# Side-chain substitutions in a minibinder against an MmcQ-like protein

A phenylalanine on a loop of the target, an MmcQ-like protein from Aeromicrobium, lies against two helices of a 72-residue minibinder. Neighboring strands and a second, more polar loop complete the site. All structures and effects described here come from computation, not from experiment.

Target sequence: MTDVHAVCLALPGASLTFPFGEETAVFKVGGKVFAITAAESPTHVTLKAEPEEVTGLVDTYESVARGYHMNKKHWITVQVDGALPAGLVEELVEDSYDLVVDNLPARDRP

Starting binder sequence: NSGLTLEQRYRRFRDNFREAMDMIRDELHRDDDPEARRFYFEIRDEQIRRVDREFPRYAGAFRALADRYRNP

Computed backbone of the complex, before any changes:
């Protein structure tokens, strides 16, 4: 089972905040969000992705949907209950982080 | 919690509010999205209600801040 909090916090410069309330964990790098999940016992994680990748992931994996409440072109919601191939959740977290970092001003990059 | 004053806890709440609203607004400016627009106002209203419960002494100051986010 993937420990989503640990994967997110291991990334350089990652921080944890609760801007939407104590039940929702928001992980940031350079002041920008790369992951949103439950503060306790997460069953899914909402991550940023390139629009063309969003469509492919949602079509390929039953455990991947377009992101709730977020811009559906740029976000996915991924179930973390073990139905996905080993390592895919971690890869998608890292991809979200990298996408956010690549779009930061140089001064804000870790 | 322990070691933080009421003012320090409020400032953390306020700063987190600004980040949440700015995040959603950035997404709306990239691509306007009716669901994200509704979420923007839902979050704003929810945090106004939270300040009344958790930081009532700062409710006036917070409402002045929230008014700057009345339009995304």

Each design is a substitution in the baseline, the best binder up to that point, and is compared with it.

## The central hydrophobic patch and its rim

M23F replaces a helix 1 methionine that rests against target F20, V33 and M70. Predicted affinity increases greatly, and the design becomes the baseline. The phenylalanine keeps those partners and also reaches target I36 and W75, suggesting that a broad, rigid ring fills this hydrophobic patch more completely than a slender, flexible chain.

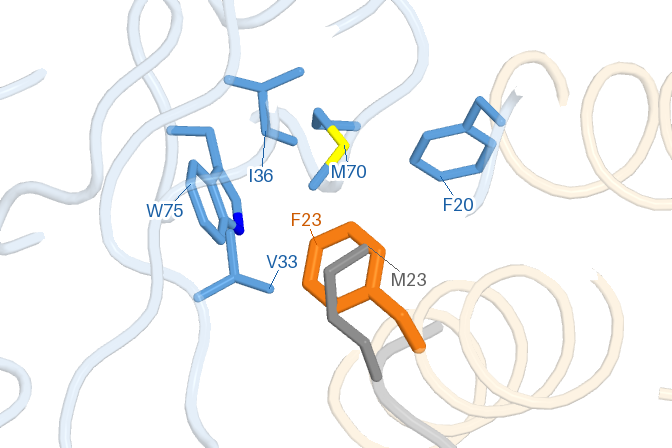
M23F, with the old side chain in gray, the new one in orange, and target F20, V33, I36, M70 and W75 in blue. In every panel, a dashed line is a polar contact in that particular model; the text goes by what most predictions agree on, which may be fewer bonds.

F23Y adds a hydroxyl to the ring that lies among target F20, V33, I36, M70 and W75. By the model, this design is far less likely to bind, and F23 stays. No reliable bound arrangement emerges, so the new contacts are unknown. The patch plausibly lacks either room for the hydroxyl or a partner to repay its removal from water.

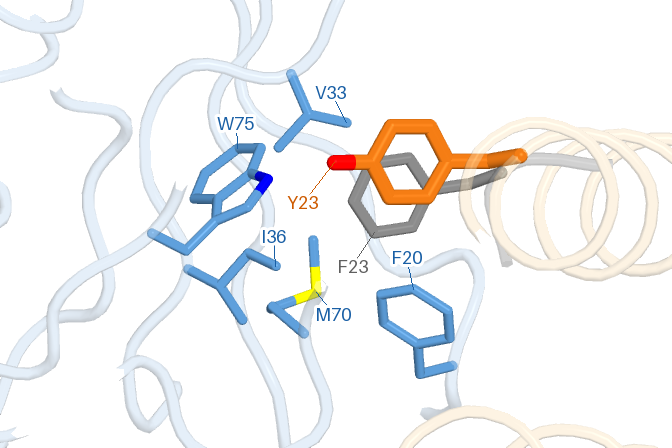
F23Y with target F20, V33, I36, M70 and W75.

R30E reverses the charge of a helix 1 arginine that touches target H74 and lies near the likewise positive target K48. Predicted affinity is essentially unchanged, so the baseline keeps R30. The glutamate finds no lasting partner, and the binder shifts: its E27 gains a salt bridge to target K32, while its F23 loses packing and its E27 a hydrogen bond with target W75. Any relief of repulsion may be offset by these losses.

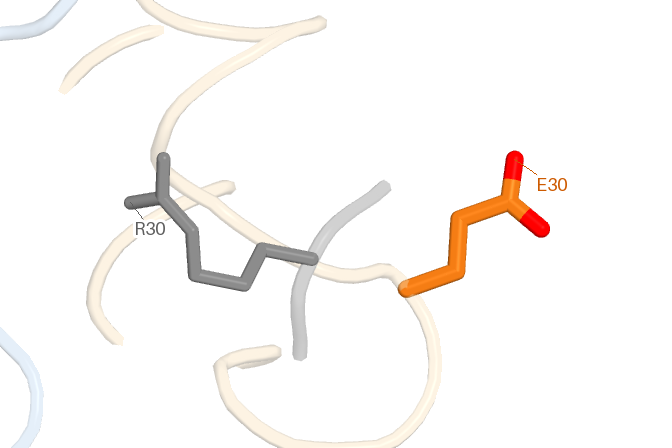
R30E, with the old binder superposed on the new pose and no target residue near enough to draw.

## Helix 2 and the target's H69

F39K puts a lysine in place of a helix 2 ring that contacts target F20 and H69. The substitution is computed to be unfavorable and is not kept. The lysine forms no persistent contact with the target, probably because a flexible, charged chain is better solvated in water than against these rings.

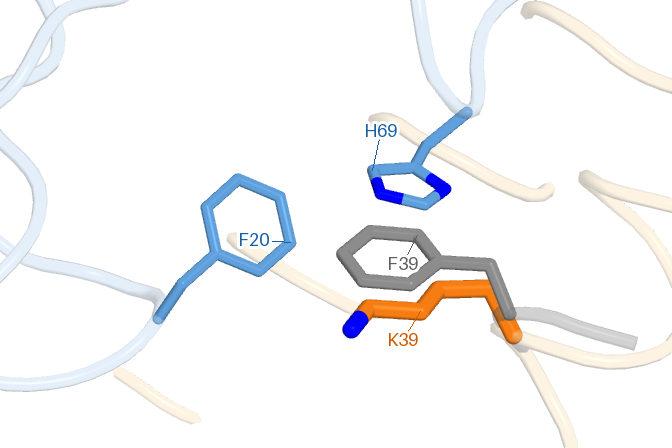
F39K with target F20 and H69.

E35D shortens a helix 2 glutamate that leans on target H69, hydrogen-bonds to its backbone and forms a salt bridge with target K72. The design scores above the baseline and replaces it. Aspartate gives up the packing but preserves both polar interactions, and binder D33 gains its own salt bridge to target K72. The shorter side chain may hold the same partners at a smaller cost in conformational freedom.

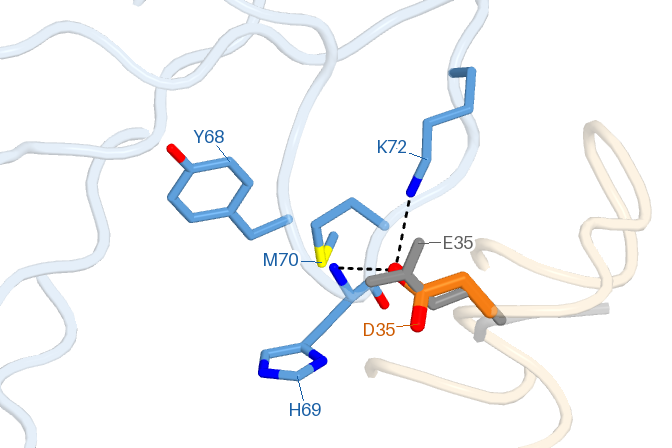
E35D with target Y68, H69, M70 and K72.

## The surfaces facing target P19, F20 and H69

F17L exchanges an aromatic side chain for an aliphatic one at a helix 1 position that only grazes target P19. Predicted affinity decreases sharply, and F17 is retained. Leucine grazes the proline too, while binder E27 loses its contact with target M70 and a hydrogen bond to target N71. The local contacts do not explain so large an effect, though the ring may support the binder's own fold.

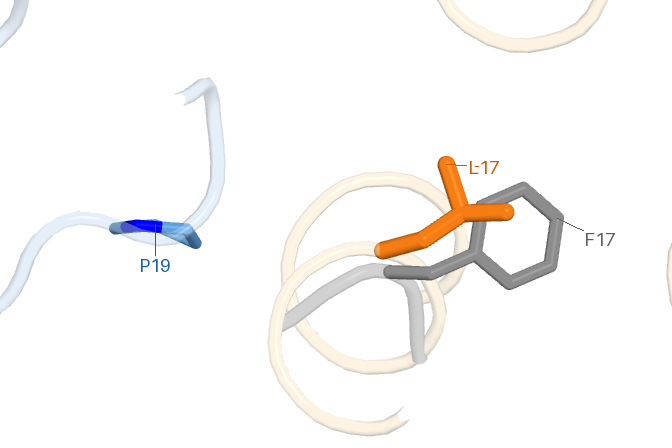
F17L beside target P19.

A20V enlarges a helix 1 alanine that sits against target P19 and F20. The result is expected to be a much weaker binder, so alanine remains. The model cannot place this design on the target with confidence. A likely reason is that the helix approaches the loop too closely for a β-branched side chain, and valine also forms helices less readily than alanine.

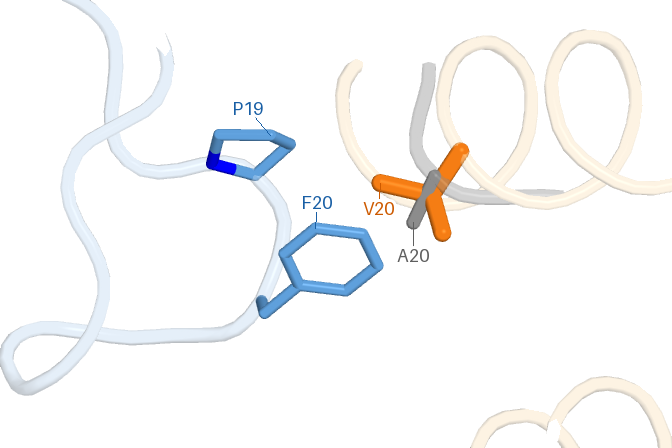
A20V with target P19 and F20.

F39T places a small polar residue where the binder's ring meets target F20 and H69. It scores far below the baseline and is set aside. Threonine touches target H69 and hydrogen-bonds to it but does not reach target F20, and binder E27 loses contacts with target M70 and N71. Both lysine and threonine forfeit the packing against target F20, which suggests that it matters more here than an added hydrogen bond.

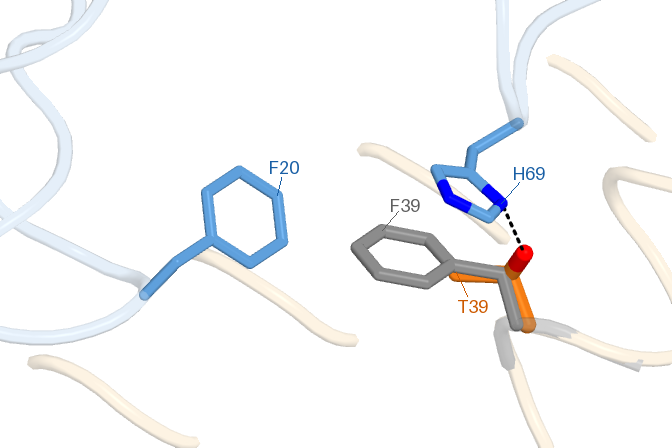
F39T with target F20 and H69.

## The target's F18–F20 loop

I43F introduces a ring at a helix 2 position where isoleucine contacts target F20. The substitution is computed to be favorable and joins M23F/E35D in the baseline. Target F20 remains the partner, so the gain probably reflects a better fit to the same residue, as aromatic rings can meet over a broad surface. Binder E27 loses its contact with target M70 in the process.

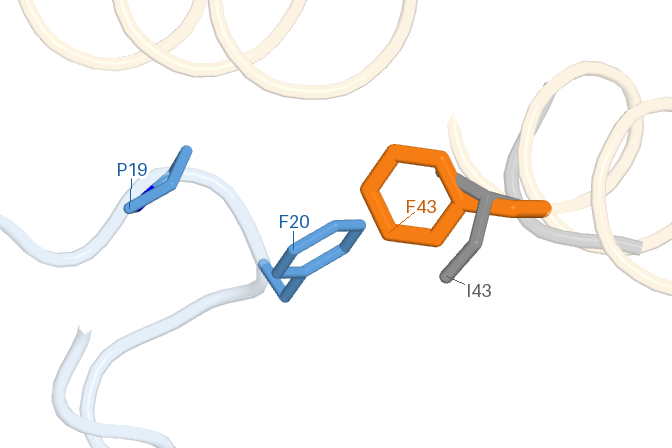
I43F with target P19 and F20.

F43N trades this ring, which lies against target F20, for a small amide. Predicted affinity decreases, and the baseline stands. Asparagine still touches target F20, but binder F23 no longer does. A polar group is presumably a poorer cover for this nonpolar surface.

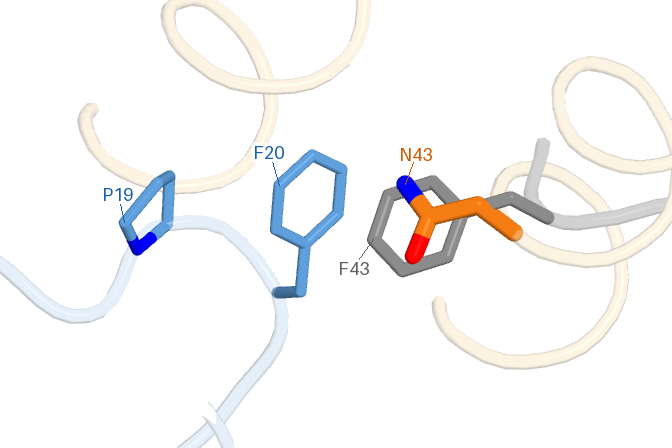
F43N with target P19 and F20.

N16Y replaces a helix 1 asparagine that hydrogen-bonds to the backbone of target F18 and rests on target P19. The model rates this design much less likely to bind, and N16 is kept. Tyrosine lies against both residues but lacks the hydrogen bond. Farther away, polar contacts rearrange, and binder D33 loses its salt bridge to target K72. The short amide may fix the helix against the loop in a way that bulkier packing cannot.

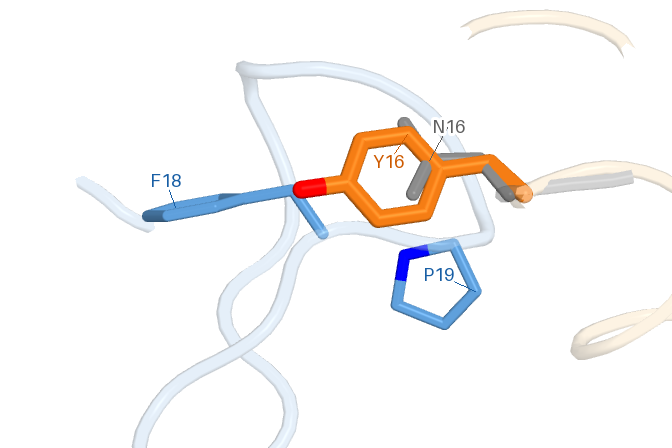
N16Y with target F18 and P19.

F43M offers target F20 a flexible hydrophobic chain in place of its aromatic neighbor. This design scores below the baseline and is not carried forward. Methionine maintains the contact, which suggests that hydrophobicity alone does not reproduce the fit of the ring.

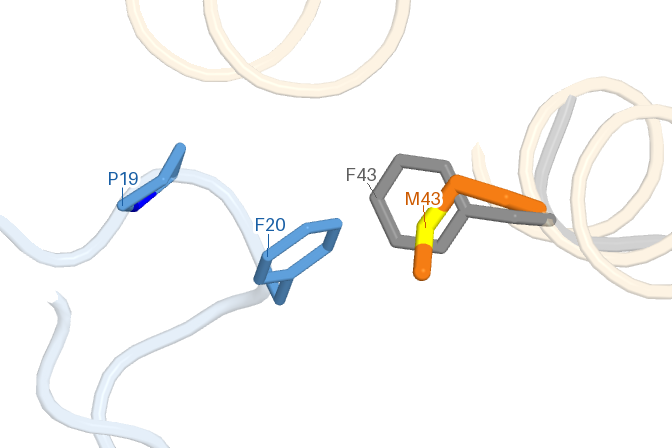
F43M with target P19 and F20.

F43V sets a short, branched side chain where the same ring meets target F20. A weaker binder is expected, and F43 stays. Valine also reaches target F20 but, like the original isoleucine, probably presents less surface to it than phenylalanine does. Binder E27 regains contact with target M70 and loses a backbone hydrogen bond with target N71.

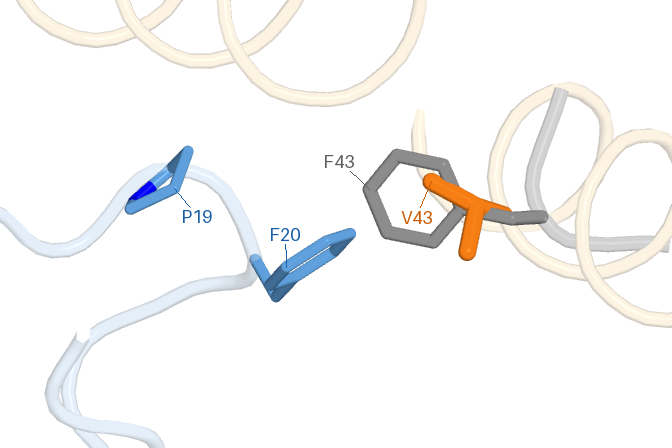
F43V with target P19 and F20.

## Across the site, from target W75 to P19

F23L substitutes leucine for the ring that contacts target F20, V33, I36, M70 and W75. The change is computed to be unfavorable, leaving the baseline as it is. Leucine keeps target F20, V33 and M70 but misses I36 and W75, just as methionine does. Taken with the tyrosine result, this points to a patch suited to a full aromatic ring without a polar tip.

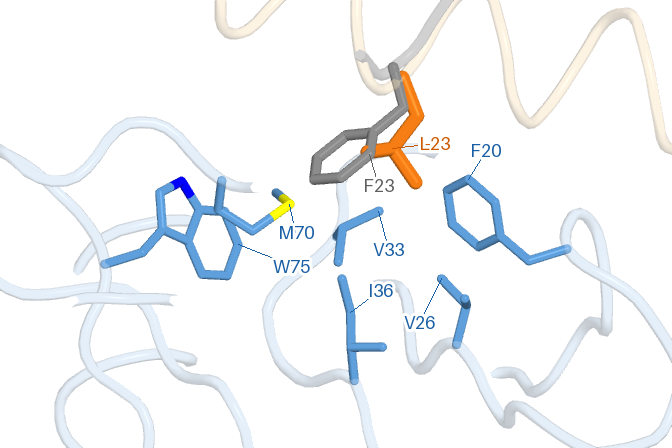
F23L with target F20, V26, V33, I36, M70 and W75.

E27R reverses the charge of a helix 1 glutamate that hydrogen-bonds to target N71 and W75 and lies against the tryptophan. A large decrease in predicted affinity follows, and E27 is retained. The modelled complex is too uncertain for contacts to be assigned. Arginine's side chain cannot accept hydrogen bonds as a carboxylate does, and its bulk and charge may sit poorly beside a loop bearing target K72 and K73.

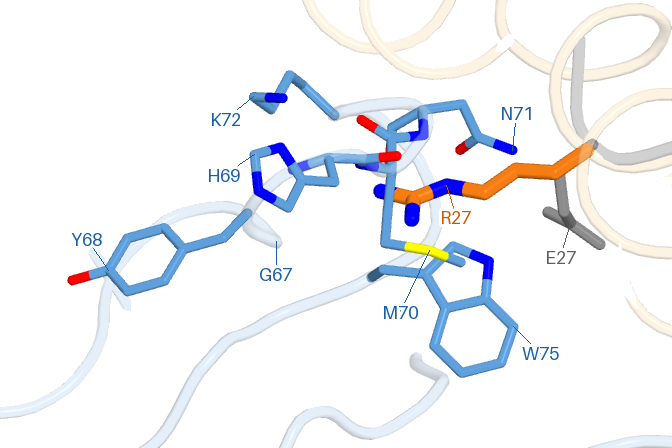
E27R, superposed on the earlier design's pose, with target G67, Y68, H69, M70, N71, K72 and W75.

F43D brings a carboxylate to the position where the binder's ring covers target F20. The design is far less likely to bind, by the model, and is dropped. Aspartate makes only marginal contact with target F20. It probably both sacrifices packing and places a charge beside a nonpolar surface, which would account for a larger penalty than with asparagine, methionine or valine.

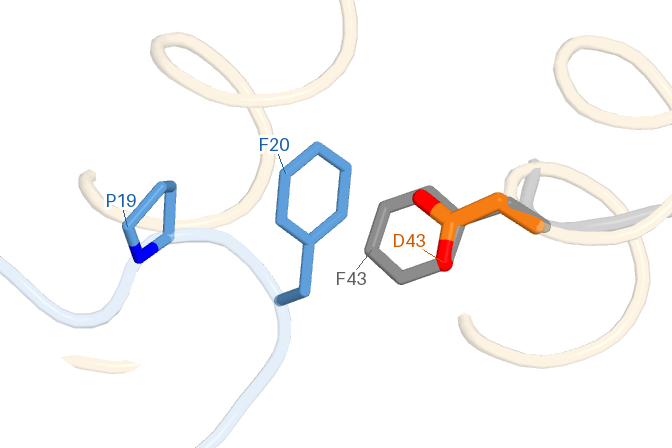
F43D with target P19 and F20.

F17Y adds a hydroxyl to the helix 1 ring that skims target P19. The design scores about level with the baseline, which keeps F17. Tyrosine touches the proline just as lightly. Tolerance of tyrosine but not leucine is consistent with a need for an aromatic ring here, perhaps within the binder itself.

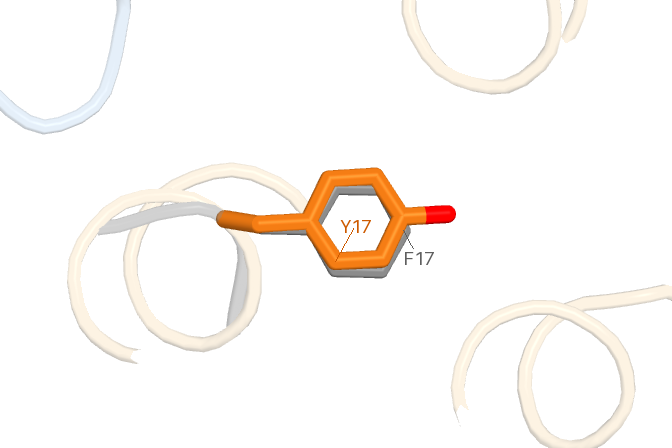
F17Y, with no target residue near enough to draw.

## The whole interface

The best design is M23F/E35D/I43F. It scores far above the starting binder, and its interface is modelled with confidence.

Final binder sequence: NSGLTLEQRYRRFRDNFREAMDFIRDELHRDDDPDARRFYFEFRDEQIRRVDREFPRYAGAFRALADRYRNP

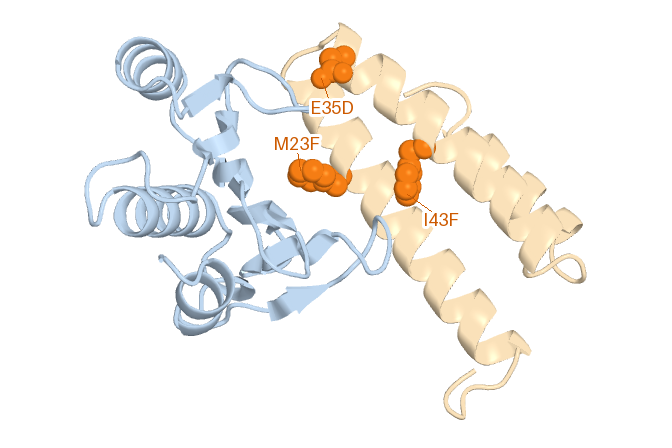
The final complex, with the target in pale blue, the binder in pale orange and the M23F/E35D/I43F side chains as orange spheres.

The predictions favor a binder that surrounds target F20 with phenylalanines at positions 23, 39 and 43. Binder F23 also spans the patch formed by target V33, I36, M70 and W75, where methionine and leucine reach less far and tyrosine is strongly disfavored. At binder positions 39 and 43, every nonaromatic alternative examined scores lower. Binder position 20 is better left as a small alanine against the target loop, and position 17 appears to need an aromatic ring despite its slight contact.

Around this core, the model prefers specific polar side chains on the binder: asparagine at 16 for the backbone of target F18, glutamate at 27 for target N71 and W75, and aspartate at 35 for target K72 and the backbone of target H69. Binder position 30 tolerates either arginine or glutamate. The predictions argue most strongly against added bulk at binder positions 16 and 20, loss of the ring at 17 or 39, a hydroxyl on the ring at 23, arginine at 27 and aspartate at 43.